The target is a polyketide synthase thioesterase domain-containing protein from Actinomycetes.

Target sequence: MSTHSVSPRADWIGARFAVGRPRLRLLCLPQAGGSAATFGAWRPHLPDGAEVAAVELPGRGARMGEPMPSAWGPLIEAVLDGIRAELAVPYALFGHSFGGTLAYELTLRIEREGLRPPSALVCSAARAPHLPLGREAVAGATDEELADWLRSGDGLPSELLAFPDFLREVLRAVRADLALAESHRIPQPVPVSCPLLTLAGEQDEVATVAQVEPWAAYASGAYRMQVLPGGHAFPRTHPRQTMSAVFEGLTGVGAFPGEGDGQG

Starting nanobody, numbered sequentially along the chain: QVQLQESGGGLVQAGGSLRLSCAVSGITPGSYVAYWYRQAPGKQRELVAIILKNGSTFYADSAKGRFTISRDNTKNTVYLQMDNLKPEDTAVYYCNALYDARQYWGQGTQVTVSS

This is the structural model for those sequences.
Amino acid sequence: MSTHSVSPRADWIGARFAVGRPRLRLLCLPQAGGSAATFGAWRPHLPDGAEVAAVELPGRGARMGEPMPSAWGPLIEAVLDGIRAELAVPYALFGHSFGGTLAYELTLRIEREGLRPPSALVCSAARAPHLPLGREAVAGATDEELADWLRSGDGLPSELLAFPDFLREVLRAVRADLALAESHRIPQPVPVSCPLLTLAGEQDEVATVAQVEPWAAYASGAYRMQVLPGGHAFPRTHPRQTMSAVFEGLTGVGAFPGEGDGQG
Amino acid sequence: QVQLQESGGGLVQAGGSLRLSCAVSGITPGSYVAYWYRQAPGKQRELVAIILKNGSTFYADSAKGRFTISRDNTKNTVYLQMDNLKPEDTAVYYCNALYDARQYWGQGTQVTVSS
């Protein structure tokens, strides 16, 4: 970025919705190339006392055209700086797919810096970070091949095929995020201190149940895994079941307290 | 409450022009992504044009070069300028706003292009 220009900067929270007086903020990170809008299907299924604050990452949604970080370190720093004020209340981090890996890395960074820790980390449809990718990498594929791959996993609305210029911008963000996700691997588990919840889709062929199961090694405290119906896009295709699983899990580990408690 | 109301439809001869308007209320100007969709009789609804919060615009291949989506934040109104209209552009045109991860729809306005 040129030091001679100042670009308008979008808010890091692209959607915010709550039911009742919030007791827990769920900070949500989307799949590769996803915008904050991906969580909109959750709105009618949010329990009383919950707030969703969906993160808008650079290069998608309202932030289309902004430079995207090309390495994990700068990405983690940018996101944490952008959402720092959101950590001032009880919160959990939720991430789906790429967003799950990012949420995990953010949690480690938050714990290392001694900031208010999340009440829980929820990793959805992300392979455990010590596992190999387990599939052919697609970040380097052609736009056509990448679009085909996304469609096979319910990750690309078919109406975008009629919008080649818009599709190209969407795929630029998808490709950037996938390059990061596909290169992410750690030699062995580094546990988080907060409670850990994981979700897998029963028919998910991108991040299989078998690839999610080893997340158990990343919990030094409470741990739960739930398998939901659906494929890789289950938070959008099965929003009621996803919200039930998330908040039942959060309640079970003490992260979603009853009304009148723990406002802080 | 959020409301979207389209206007500006009507009958026009092929080669002519129309400007559709979508008056938006209940949403802060400039805080939403706006879409124009259309639905011809017996066909599925199709996306025609997009304008993002930052003003970037995108068009379906069938509309590119002929249609222009724009927004006036002082009037909180989204426009679709349609030039060089063809009979195959005949449809009900719908405005849609995506705000805070929720979609809001107008009632639609009829555009009829005669040969």

Every structure and outcome here is a model's prediction, untested by experiment.

Problem: The binder's Phe58, in CDR2, rests against the target's Met64, Asp165, Phe166 and Glu169. How does F58L compare with the starting design, our first template?

Solution: It probably underperforms by a wide margin. No reliable binding pose emerges, perhaps because leucine is greasy but lacks the ring's broad, flat face.

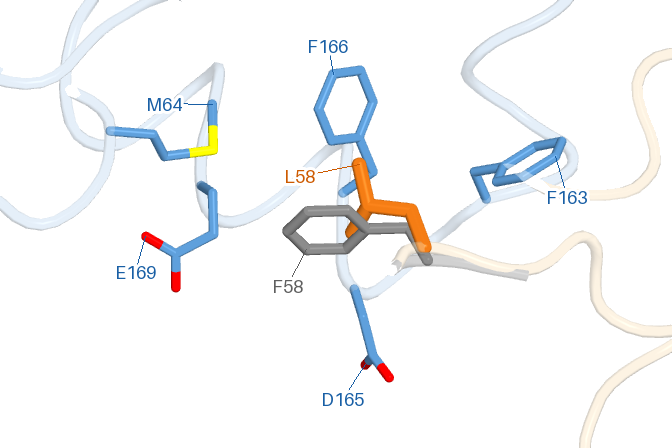
F58L overlaid on the template's pose near target Met64, Asp165 and Phe166, with the old side chain gray, the new one orange and target residues blue. Throughout, dashed lines are the polar contacts of just the one model drawn; the text goes by what most predictions agree on, which may be fewer bonds.

Problem: Is weaker binding predicted for F58N, which puts a small amide in place of that same ring?

Solution: Yes, much weaker binding is predicted. The model cannot place the binder with confidence. Asparagine likely offers too little nonpolar surface to cover the target's Met64 and Phe166.

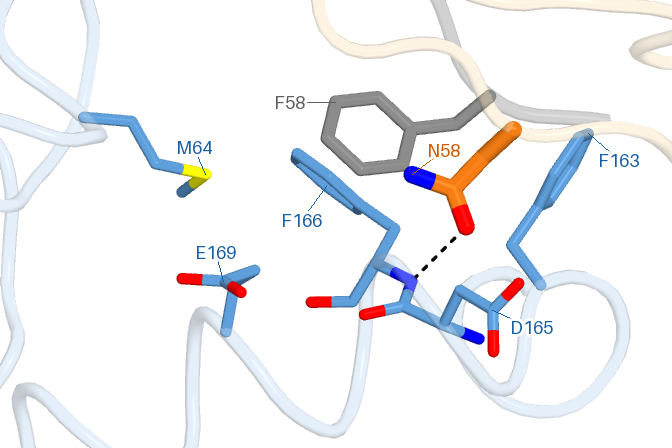
F58N beside target Met64, Asp165, Phe166 and Glu169.

Problem: The binder's Ile50, also in CDR2, sits against the target's Phe163 and Phe166. Would I50D be expected to mature affinity?

Solution: No, predicted affinity erodes sharply, and no convincing pose remains. Burying a carboxylate against two phenyl rings probably strips away its water without supplying a polar partner.

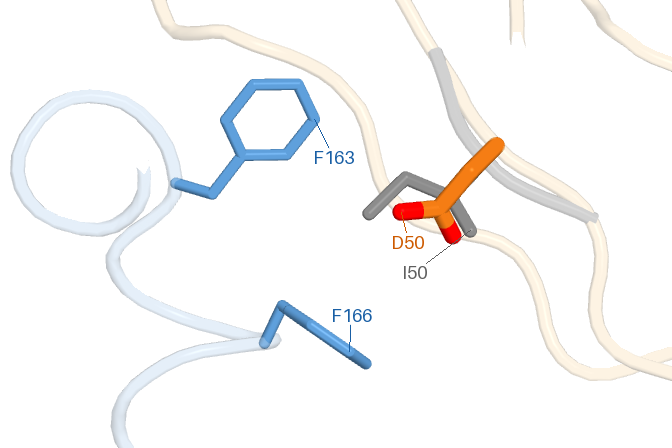
I50D overlaid on the template's pose, with target Phe163 and Phe166.

Problem: Would you expect I50H, which swaps the same isoleucine for a polar ring, to loosen the binder's hold?

Solution: Yes, the predicted hold loosens. The binder adopts a different pose, where His50 hydrogen-bonds to the target's His130 and touches its Pro214. The shift suggests that histidine fits the original phenylalanine patch poorly.

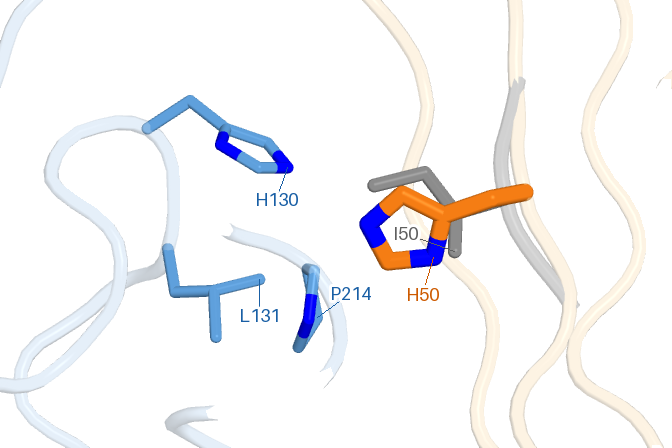
I50H near target His130, Leu131 and Pro214, with the old binder overlaid on the new pose.

Problem: The binder's Tyr99, in CDR3, only grazes the target's Arg43. How does Y99D measure up?

Solution: It probably matches the template, which stays in place. Aspartate also just brushes the arginine, apparently too peripherally for the opposite charges to help.

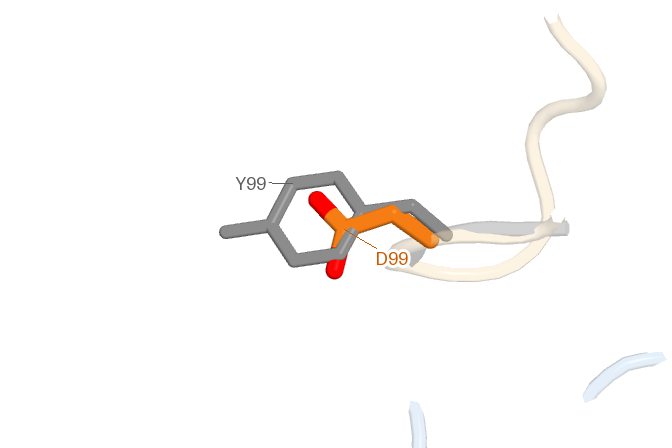
Y99D, with no target residue near enough to draw.

Problem: The binder's Leu52, in CDR2, leans on the target's Met64. Is L52W expected to bind less well than the template?

Solution: Yes, far poorer binding is expected. The variant has no dependable pose, possibly because the bulky indole crowds a space that leucine fills comfortably.

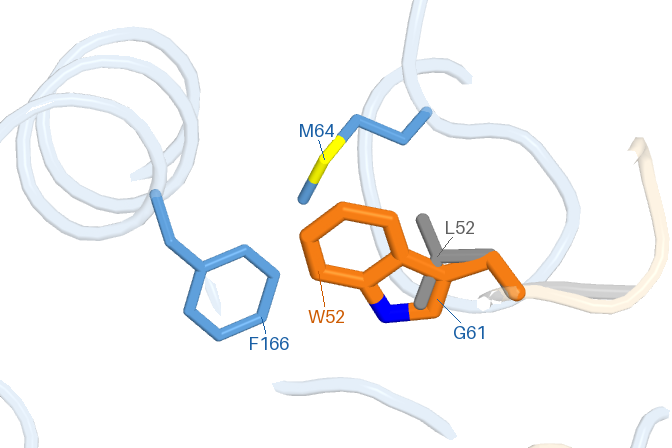
L52W overlaid on the template's pose, with target Gly61, Met64 and Phe166.

Problem: The binder's Asp100, in CDR3, touches the target's Ala15 and hydrogen-bonds to the backbone of its Arg16, while Asp100's own backbone bonds to target Arg43. Is D100W predicted to mature affinity?

Solution: No, computed affinity falls. Tryptophan lies against Ala15 and Arg16 and keeps the Arg43 bond, but loses the one to Arg16's backbone. Extra packing seems unable to replace that polar link.

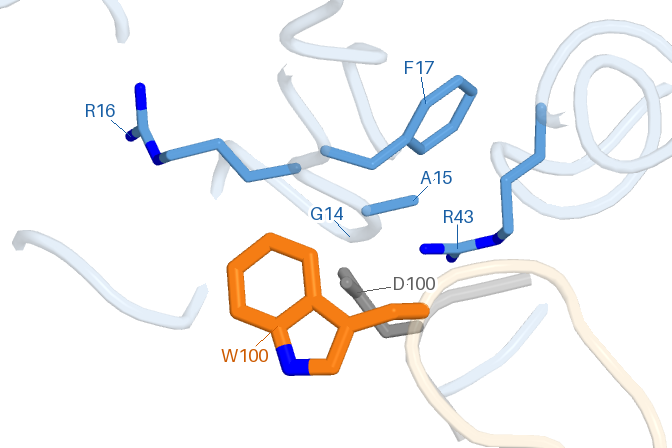
D100W among target Ala15, Arg16 and Arg43.

Problem: Would you expect L52F, with a phenyl ring replacing the leucine beside target Met64, to loosen the hold?

Solution: Yes, the modelled hold loosens greatly, and the binder's placement becomes uncertain. With both aromatics faring badly, this position appears to need a compact, flexible shape as well as hydrophobicity.

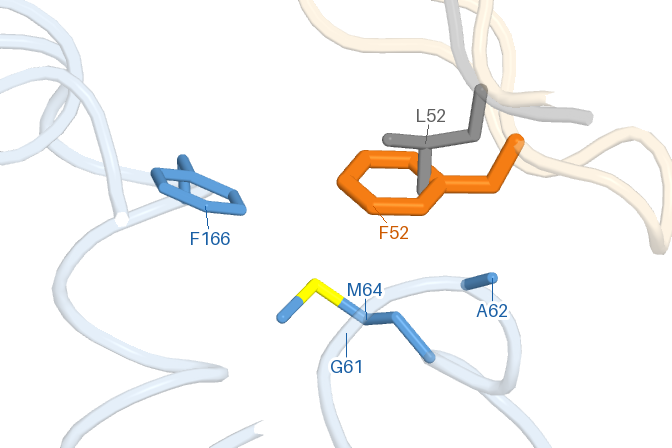
L52F near target Ala62, Met64 and Phe166.

Problem: The binder's Phe58 contacts two acidic target residues, Asp165 and Glu169, alongside Met64 and Phe166. How does F58R fare against the template?

Solution: It probably underperforms badly, with no trustworthy pose. Arginine could in principle pair with the acids, but all three replacements suggest that aromatic packing is what counts here.

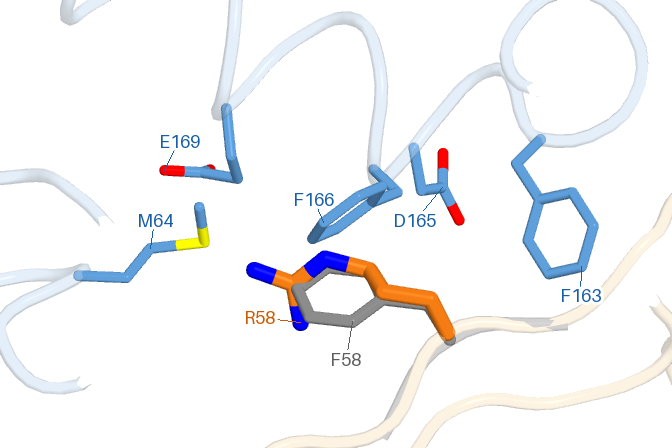
F58R overlaid on the template's pose, with target Asp165, Phe166 and Glu169.

Problem: The binder's Tyr59, in CDR2, makes only glancing contact with the target's Ala162 and Phe163. Is weaker binding expected from Y59L?

Solution: No, better binding is predicted, and Y59L joins the template. Leucine skims the same two residues, so the contacts do not explain the gain.

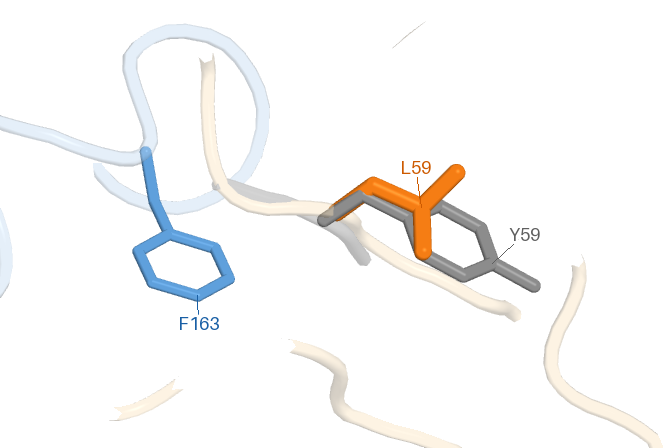
Y59L beside target Phe163.

Problem: In the updated template, the binder's Asp100 packs against target Ala15 and Arg16 and retains both hydrogen bonds. Would D100L be expected to mature affinity?

Solution: No, predicted affinity drops steeply. Both bonds vanish, and leucine merely skirts the target's Gly14, Ala15, Arg16 and Arg43. The binder's Phe58 picks up a contact with target Phe163, which apparently cannot make up for losing the polar anchor.

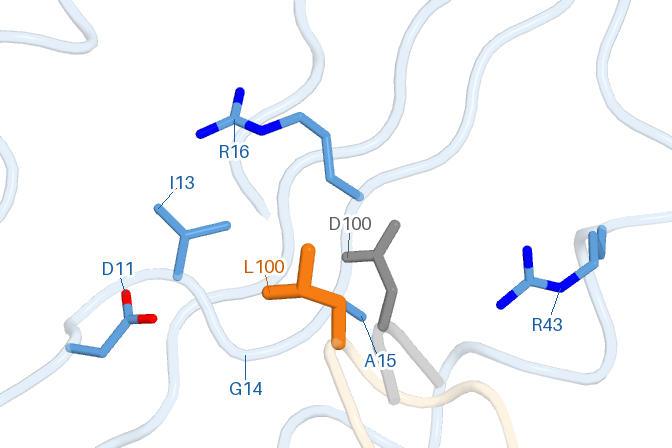
D100L near target Gly14, Ala15, Arg16 and Arg43.

Problem: Would you expect I50F, which trades the binder's isoleucine for a phenyl ring beside target Phe163 and Phe166, to loosen the hold?

Solution: Yes, it is predicted to loosen drastically, leaving no credible pose. Together with the aspartate and histidine steps, this suggests that the spot needs both isoleucine's nonpolar character and its compact, branched shape.

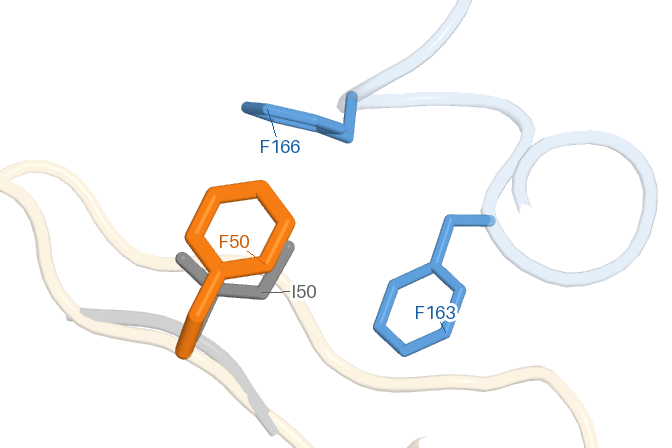
I50F overlaid on the template's pose, with target Phe163 and Phe166.

Problem: The binder's Asn54, in CDR2, hydrogen-bonds to the backbone of target Met64. How does N54I compare with the template?

Solution: It probably underperforms. Isoleucine's side chain cannot form that bond and hardly reaches the target's Ala62 and Met64. The lost bond may explain the decline, which comes despite a new salt bridge between binder Asp100 and target Arg43.

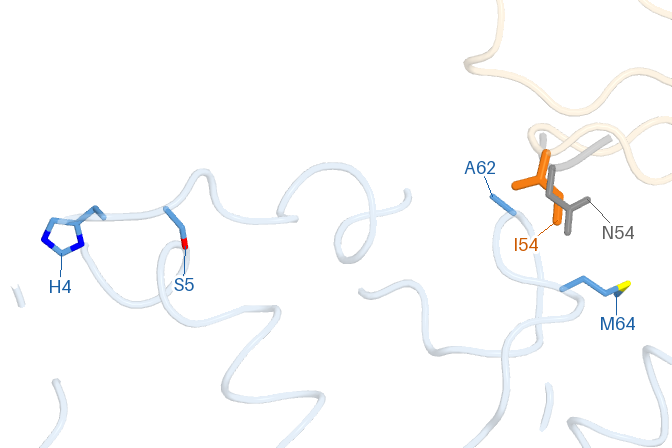
N54I near target Ala62 and Met64.

Problem: The binder's Asp100 packs against target Ala15 and Arg16 and hydrogen-bonds with Arg16 and Arg43. Is weaker binding predicted for D100N?

Solution: No, stronger binding is predicted, and D100N enters the template. Asparagine gives up the packing but keeps both hydrogen bonds. Unlike tryptophan and leucine, it preserves a small polar group for Arg16's backbone, and being neutral, it may cost less to bury than aspartate.

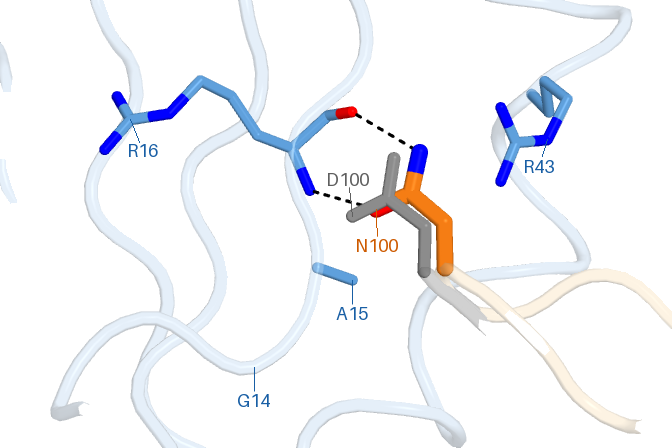
D100N among target Gly14, Ala15, Arg16 and Arg43.

The best design overall is Y59L/D100N, which has a confidently modelled interface and is predicted to bind far better than the starting nanobody.

Final sequence: QVQLQESGGGLVQAGGSLRLSCAVSGITPGSYVAYWYRQAPGKQRELVAIILKNGSTFLADSAKGRFTISRDNTKNTVYLQMDNLKPEDTAVYYCNALYNARQYWGQGTQVTVSS

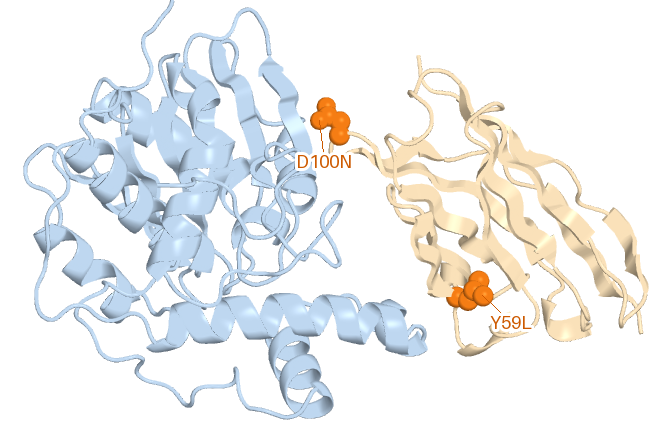
The final complex, with the target pale blue, the binder pale orange and the Y59L/D100N side chains as orange spheres.

For this target, the predictions favor closely fitted nonpolar side chains over its Met64, Phe163 and Phe166. On the binder, that means an aromatic ring at 58 and branched aliphatic residues at 50 and 52. Framework residues, never edited here, extend the surface: Leu47 and Ala60 meet target Phe163, Asp61 forms a backbone hydrogen bond with target Ala162, and Lys64 makes a salt bridge with target Asp165.

In CDR3, the predictions favor a small polar residue at 100, with asparagine the best of those tried, bonding to the target's Arg16 backbone and, through its own backbone, to Arg43. Leucine is preferred to tyrosine at binder position 59, for unclear reasons, while 99 tolerates aspartate. Asparagine beats isoleucine at 54, although its hydrogen bond is not seen in the final model.

The predictions argue against rings at binder positions 50 and 52, charge at 50, losing the ring at 58, and hydrophobic replacements at 54 and 100.